Biochemist: The target is a DUF1292 domain-containing protein: MQITTASLIVNPCDDEYDDMALLCCHSEDGELFSLTRFPDENEVEITIRDDKTHTVSSLKVTFSAERLLVEIDPADGNELDGHKVFEIHHSTSADELRDVEETLQIILENVGTYVSEIA

The starting design is this minibinder: SIREWLRRFIRDLRRDLRRAGVDAENLINALFSIVDEAPESMSRRKLMLKVLRRMKIEIKLNPGAVIVESYYRRLFEALRAL

Modelled complex:
Amino acid sequence: MQITTASLIVNPCDDEYDDMALLCCHSEDGELFSLTRFPDENEVEITIRDDKTHTVSSLKVTFSAERLLVEIDPADGNELDGHKVFEIHHSTSADELRDVEETLQIILENVGTYVSEIA
Amino acid sequence: SIREWLRRFIRDLRRDLRRAGVDAENLINALFSIVDEAPESMSRRKLMLKVLRRMKIEIKLNPGAVIVESYYRRLFEALRAL
Repeated sequence: MQITTASLIVNPCDDEYDDMALLCCHSEDGELFSLTRFPDENEVEITIRDDKTHTVSSLKVTFSAERLLVEIDPADGNELDGHKVFEIHHSTSADELRDVEETLQIILENVGTYVSEIA
Repeated sequence: SIREWLRRFIRDLRRDLRRAGVDAENLINALFSIVDEAPESMSRRKLMLKVLRRMKIEIKLNPGAVIVESYYRRLFEALRAL
């Protein structure tokens, strides 16, 4: 599944009333992609177009200045229209890339693999 | 039941959004679908978390979504009381 977005929007989990870590965006067509994590849970919820959602207990995320790549087990892809790879092309500003990376590390803690390609 | 409570919560949110002239019908439809399509085996906590996740996504994608944020905090506090 490939989508293009102007910017990745993040919310790190950082206060007593908001313990959800989140990354989200709209595609150019206005369709949703998101990753959400409550740090006390051992799972990440993926939401895609048409508000299809599925919770995974394992995933791999690779992040660069131009691309976010999300890979899930094939069995989980059955609940997300058969997609097991999500490629998000993004134009997130350079001064926000660190915030995105920090949020991804929180989202994936003890659940997934994070690979940084930020130079 | 938790499902009846959540349906009323979502109806109240929809009413307040409509009164404020905020078009959020995609959010409202998604929230009802979460509640209506949840398996009967899904725990109260997990159902409330699914609703919270979708509301937080909306808050982040629509800056100034004060009504949705108010309801989010209300539901989150209800979850903490479990």

Structural biologist: All the structures and binding outcomes here are predictions, with no measured affinities behind them.

Biochemist: The first step is K56→H. The binder's K56, in helix 3, forms a salt bridge with the target's D18 and rests on M20 and L22. Would the variant outcompete its parent, the starting design?

Structural biologist: No, it is predicted to lose. Histidine hydrogen-bonds to D18 and still meets M20, but gives up the salt bridge and L22. It probably lacks the reach to cover this patch.

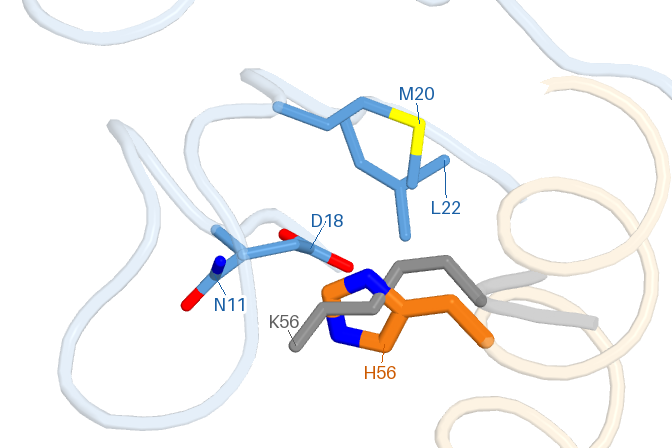
K56→H beside the target's D18, M20 and L22, with the old side chain gray, the new one orange and target residues blue. Throughout, dashed lines are the polar contacts of just the one model drawn; a bond that most other predictions lack is treated as absent in the text.

Biochemist: R45, also in helix 3, pairs with the target's E41. Would R45→E make a stronger or a weaker candidate?

Structural biologist: Weaker, the prediction suggests. Glutamate finds no lasting partner, and the binder's L49 also loses E41. A negative charge is likely unwelcome beside that acidic loop.

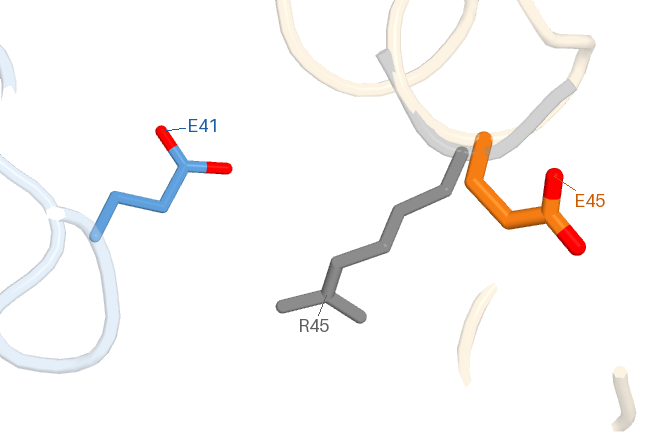
R45→E with the target's E41.

Biochemist: Back to K56 and its contacts with the target's D18, M20 and L22. Is binding preserved with K56→N?

Structural biologist: No, predicted binding falls sharply, and the binder can't be placed on the target with confidence. There are no new contacts to interpret, but asparagine may be too short and polar to cover M20 and L22.

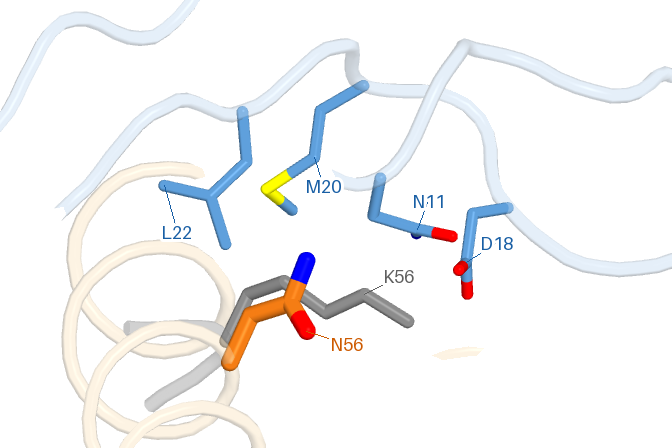
K56→N with the target's D18, M20 and L22.

Biochemist: I only have budget for improvements. Does K60→Q qualify? That helix 3 lysine lies against the target's I9, N11 and L22.

Structural biologist: It doesn't; predicted binding goes down. Glutamine keeps N11 and L22 but loses I9, and the binder's L61 slips off C25. Lysine's longer chain seems useful for packing across these strands.

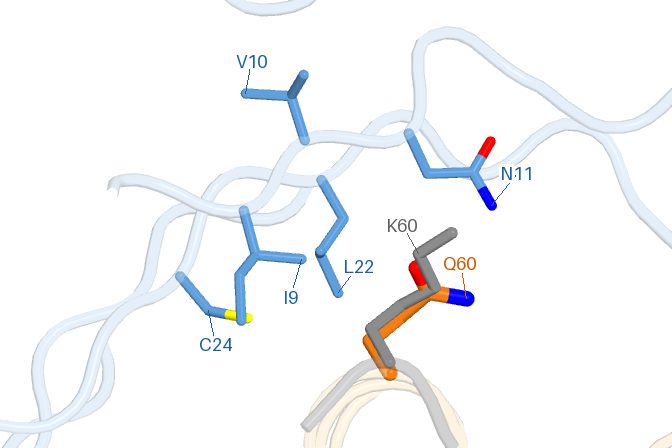
K60→Q with the target's I9, N11 and L22.

Biochemist: The binder's I34, in helix 2, has no steady contact with the target. Is I34→R an upgrade?

Structural biologist: Yes, a large predicted upgrade, and it becomes the parent. Arginine forms salt bridges with the target's E45 and D51, hydrogen-bonds to T47 and leans on T53. Its long, positive side chain apparently reaches an acidic site that isoleucine leaves unused, outweighing the loss of the binder's K50 hydrogen bond to T53.

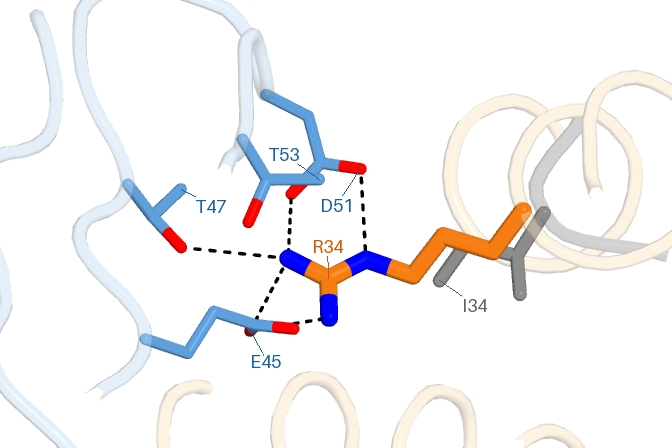
I34→R with the target's E45, T47, D51 and T53.

Biochemist: Does binding survive R34→D intact, replacing the arginine that now engages the target's E45, T47, D51 and T53?

Structural biologist: No, it weakens greatly in the prediction. Aspartate holds none of those partners, and the binder's A30, R45 and L49 lose contacts too. It is short and presumably repelled by the carboxylates that attract arginine.

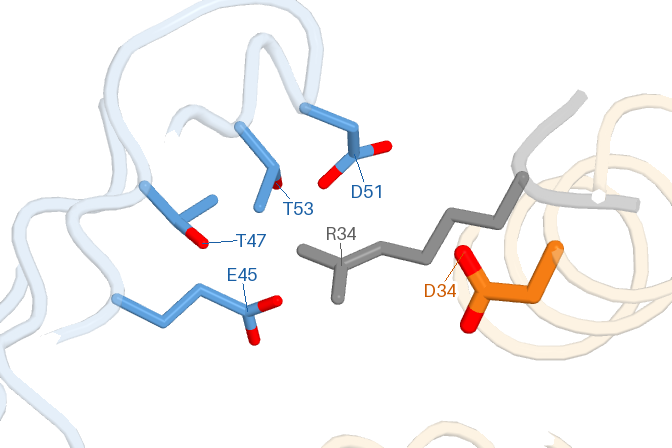
R34→D with the target's E45, T47, D51 and T53.

Biochemist: Y72, in the binder's helix 4, packs against the target's M20. Would Y72→W outcompete the parent?

Structural biologist: No, it is expected to lose by a wide margin. Tryptophan only grazes Y17 and M20. The larger ring may not settle where tyrosine fits, though the contacts alone don't explain so large a drop.

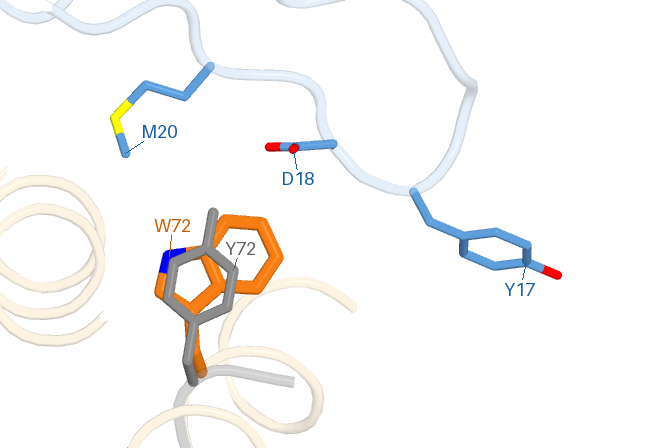
Y72→W with the target's Y17, D18 and M20.

Biochemist: L49, in helix 3, touches the target's F38 and E41. Is L49→K a stronger or a weaker candidate?

Structural biologist: Stronger, by prediction, so it is the new parent. Lysine retains that packing and adds salt bridges to D40 and E41, while E41 exchanges the binder's R45 for R53 as a partner. Lysine probably suits both features here, with a hydrocarbon stem for the ring and a charged tip for the acids.

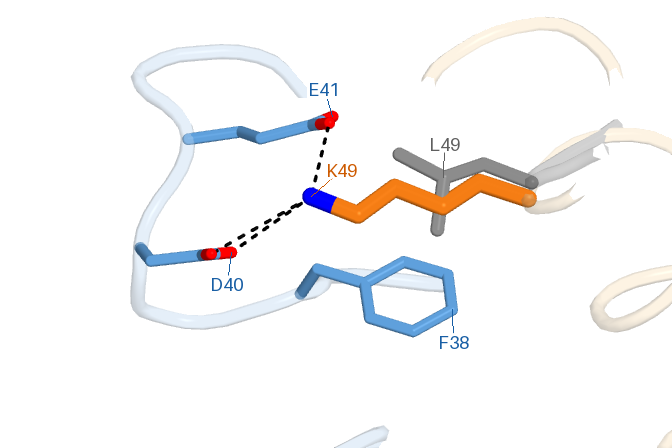
L49→K with the target's F38, D40 and E41.

Biochemist: Now R53→K/F76→M together. R53, in helix 3, contacts the target's M20, F38 and E45, hydrogen-bonds to T36 and pairs with E41. F76, in helix 4, rests on Y17 and D19. Is binding preserved?

Structural biologist: Preserved and improved, according to the prediction, and both substitutions carry forward. K53 keeps the packing and the E41 salt bridge without the T36 hydrogen bonds. M76 meets F38 instead of Y17 and D19, and the binder's K49 lets go of E41. The contacts don't clearly explain the gain, and neither substitution can be credited alone.

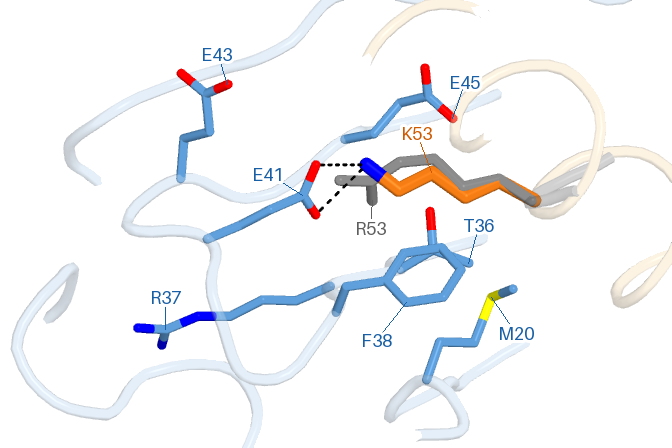
R53→K with the target's M20, T36, F38, E41 and E45.

Biochemist: The binder's K49 now lies on the target's F38 and pairs with D40. Does K49→E earn a place in my budget?

Structural biologist: It doesn't; predicted binding drops steeply, and no reliable bound arrangement emerges. Repulsion from D40 and E41 is the likely cause, which fits the earlier benefit of lysine over leucine.

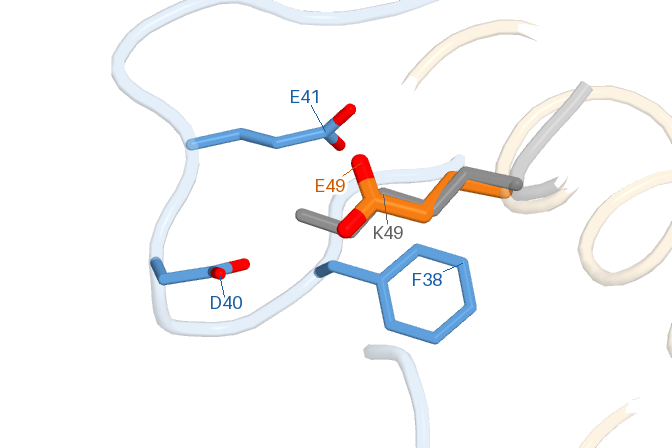
K49→E, laid onto the parent's pose, with the target's F38, D40 and E41.

Biochemist: L61, in helix 3, covers the target's C24, C25 and H26, while R80, in helix 4, just brushes Y17. Is L61→V/R80→W an upgrade?

Structural biologist: No, it is a predicted downgrade. Valine reaches only H26, and tryptophan merely skims Y17 and D19. Losing the packing on the cysteines is a plausible cause, but the two substitutions aren't separated here.

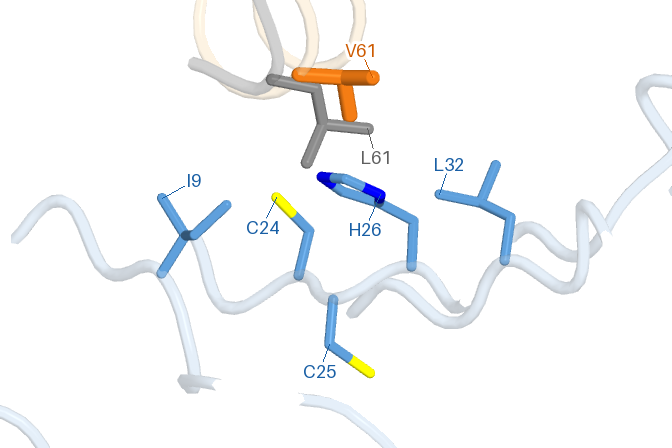
L61→V with the target's C24, C25 and H26.

Biochemist: Take R80→Q by itself, changing that light touch on the target's Y17. Does binding come through intact?

Structural biologist: Yes, it is predicted to stay about the same. Glutamine hydrogen-bonds to the backbone of Y17 without an evident benefit, suggesting this peripheral position matters little. The parent keeps R80.

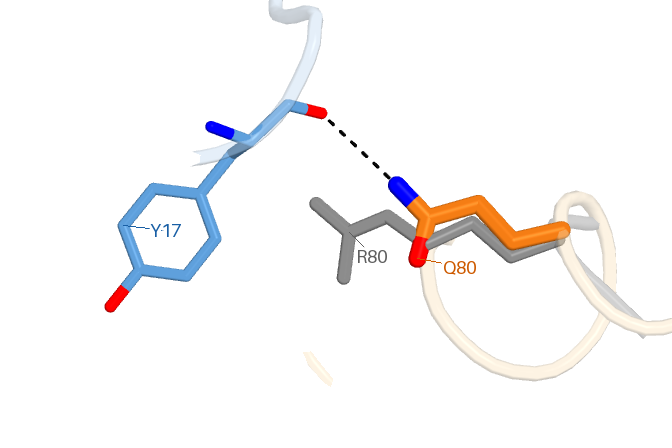
R80→Q with the target's Y17.

Biochemist: A30, in the binder's helix 2, sits against the target's D51. Would A30→S outcompete the parent?

Structural biologist: Plausibly not; the predictions are evenly matched, so alanine stays. Serine sits against D51 too. It seems small enough to fit, but its hydroxyl gains no hydrogen bond to the target.

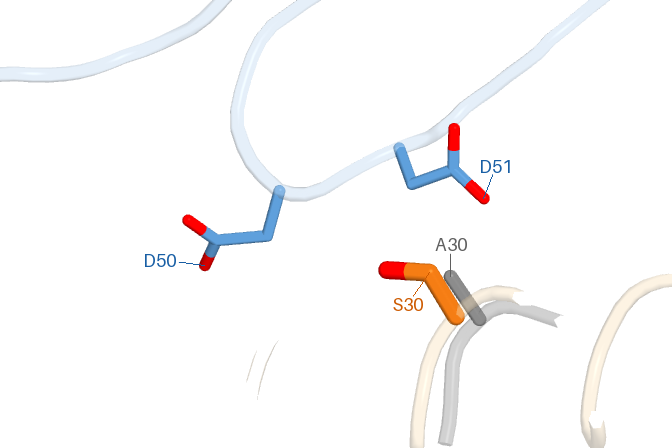
A30→S with the target's D50 and D51.

Biochemist: What about K49→R, where lysine meets the target's F38 and D40? Stronger or weaker?

Structural biologist: Neither; it is predicted to be equivalent, and lysine stays. Arginine keeps both partners and adds a salt bridge to E41, while the binder's R45 loses D40 and M76 loses F38. Either long, positive side chain appears to serve.

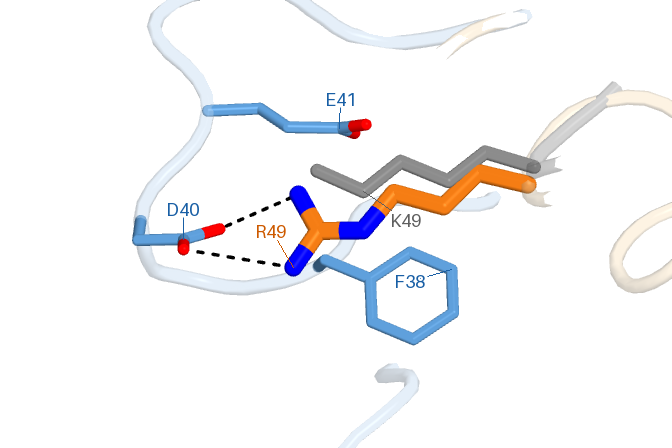
K49→R with the target's F38, D40 and E41.

Biochemist: L52, in helix 3, also rests on the target's F38. Is binding preserved with L52→Q?

Structural biologist: No, the modelled binding is reduced. Glutamine touches both F38 and M20, but the binder's R45 and K53 lose salt bridges. A polar amide is probably a poorer partner than leucine for these nonpolar side chains.

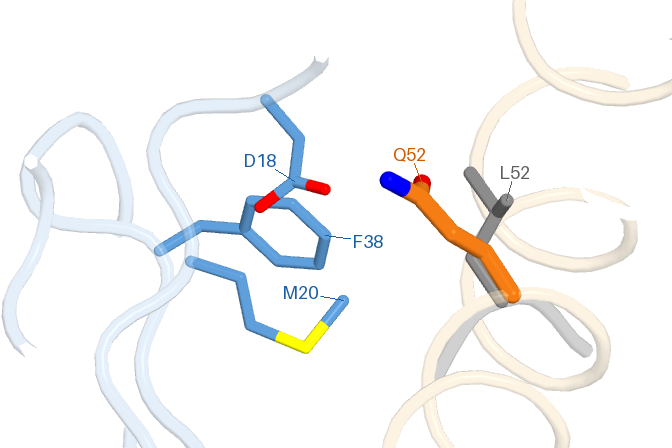
L52→Q with the target's M20 and F38.

Biochemist: I57, in helix 3, nestles against the target's L32, S34, T36 and T47. Does I57→F qualify as an improvement worth paying for?

Structural biologist: It doesn't; binding is expected to go down. Phenylalanine keeps L32 and S34 and reaches C24, but leaves both threonines. The binder's L61 also loses C25, and R34 loses T53. The ring may be too bulky to sit on these strands without disturbing its neighbours.

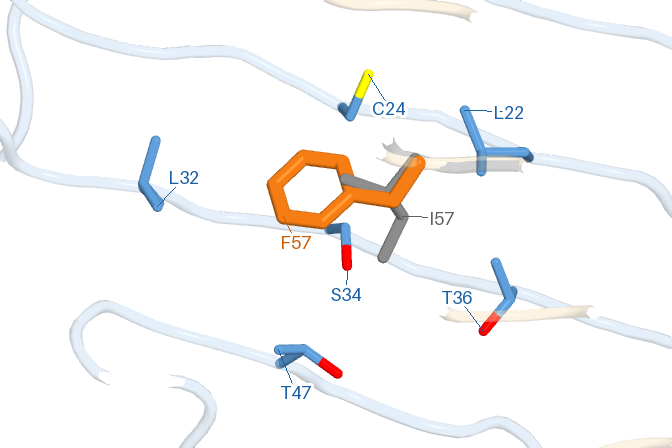
I57→F with the target's C24, L32, S34, T36 and T47.

Biochemist: The binder's M76 lies against the target's F38. Is M76→N an upgrade?

Structural biologist: No, it is predicted to be a sideways move, so methionine remains. Asparagine trades F38 for a hydrogen bond to the backbone of Y17, and the binder's Y72 picks up D18. The trade may roughly balance, suggesting a tolerant position.

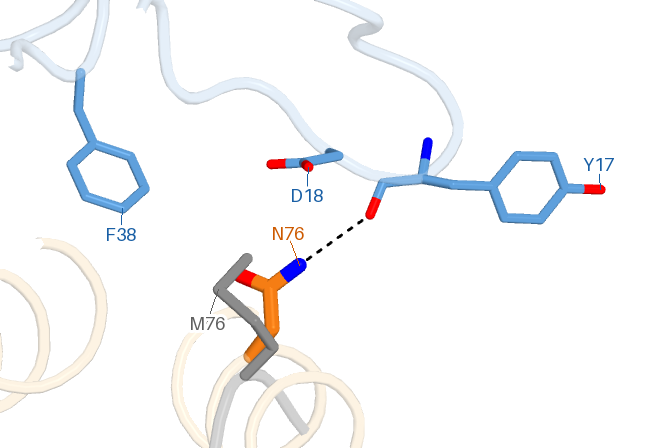
M76→N with the target's Y17, D18 and F38.

Biochemist: In the current parent, K56 pairs with the target's D19 and still covers M20 and L22. Does binding survive K56→Y?

Structural biologist: Yes, essentially intact in the prediction, though without a gain, so lysine stays. Tyrosine packs against D19, M20 and L22 and hydrogen-bonds to N11, while the binder's R73 takes up a salt bridge to D19. Alongside histidine and asparagine, tried on an earlier parent, this suggests that reach matters more than charge here.

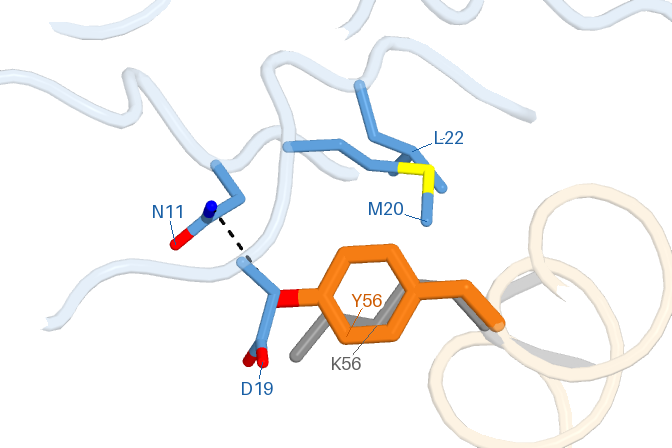
K56→Y with the target's N11, D19, M20 and L22.

Biochemist: Which design comes out best overall?

Structural biologist: The one carrying I34→R/L49→K/R53→K/F76→M. It is predicted to bind far better than the starting design, with a confidently modelled interface. Its sequence is: SIREWLRRFIRDLRRDLRRAGVDAENLINALFSRVDEAPESMSRRKLMKKVLKRMKIEIKLNPGAVIVESYYRRLMEALRAL

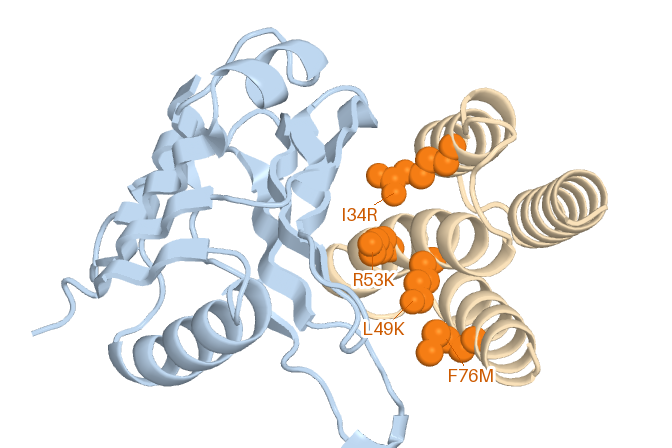
The final complex, with the target pale blue, the binder pale orange and the side chains that differ from the start as orange spheres.

Biochemist: So what does this target want from a binder?

Structural biologist: The predictions favor long, positive side chains facing its acidic residues. The clearest case is arginine at binder position 34, reaching from helix 2 to the target's E45 and D51. Lysine or arginine at 49 suits the target's F38 and D40. The binder's R45, K46, K50, K53 and R54 supply further salt bridges, though not all were tested individually.

They also favor well-fitted packing along helix 3. That means leucine at 52 against the target's F38, isoleucine at 57 against L32, S34 and T36, and probably leucine at 61 over C24 to H26. Position 56 seems to need enough length to cover the target's M20 and L22, which lysine or tyrosine provides, and lysine at 60 reaches I9 and L22. In helix 4, tyrosine at 72 against the target's M20 is worth keeping, while positions 76 and 80, like 30 in helix 2, tolerate the modest polar replacements tried.

The predictions argue against acidic residues at binder positions 34, 45 and 49, shorter side chains at 56 and 60, a polar amide at 52, and extra aromatic bulk at 57 or 72.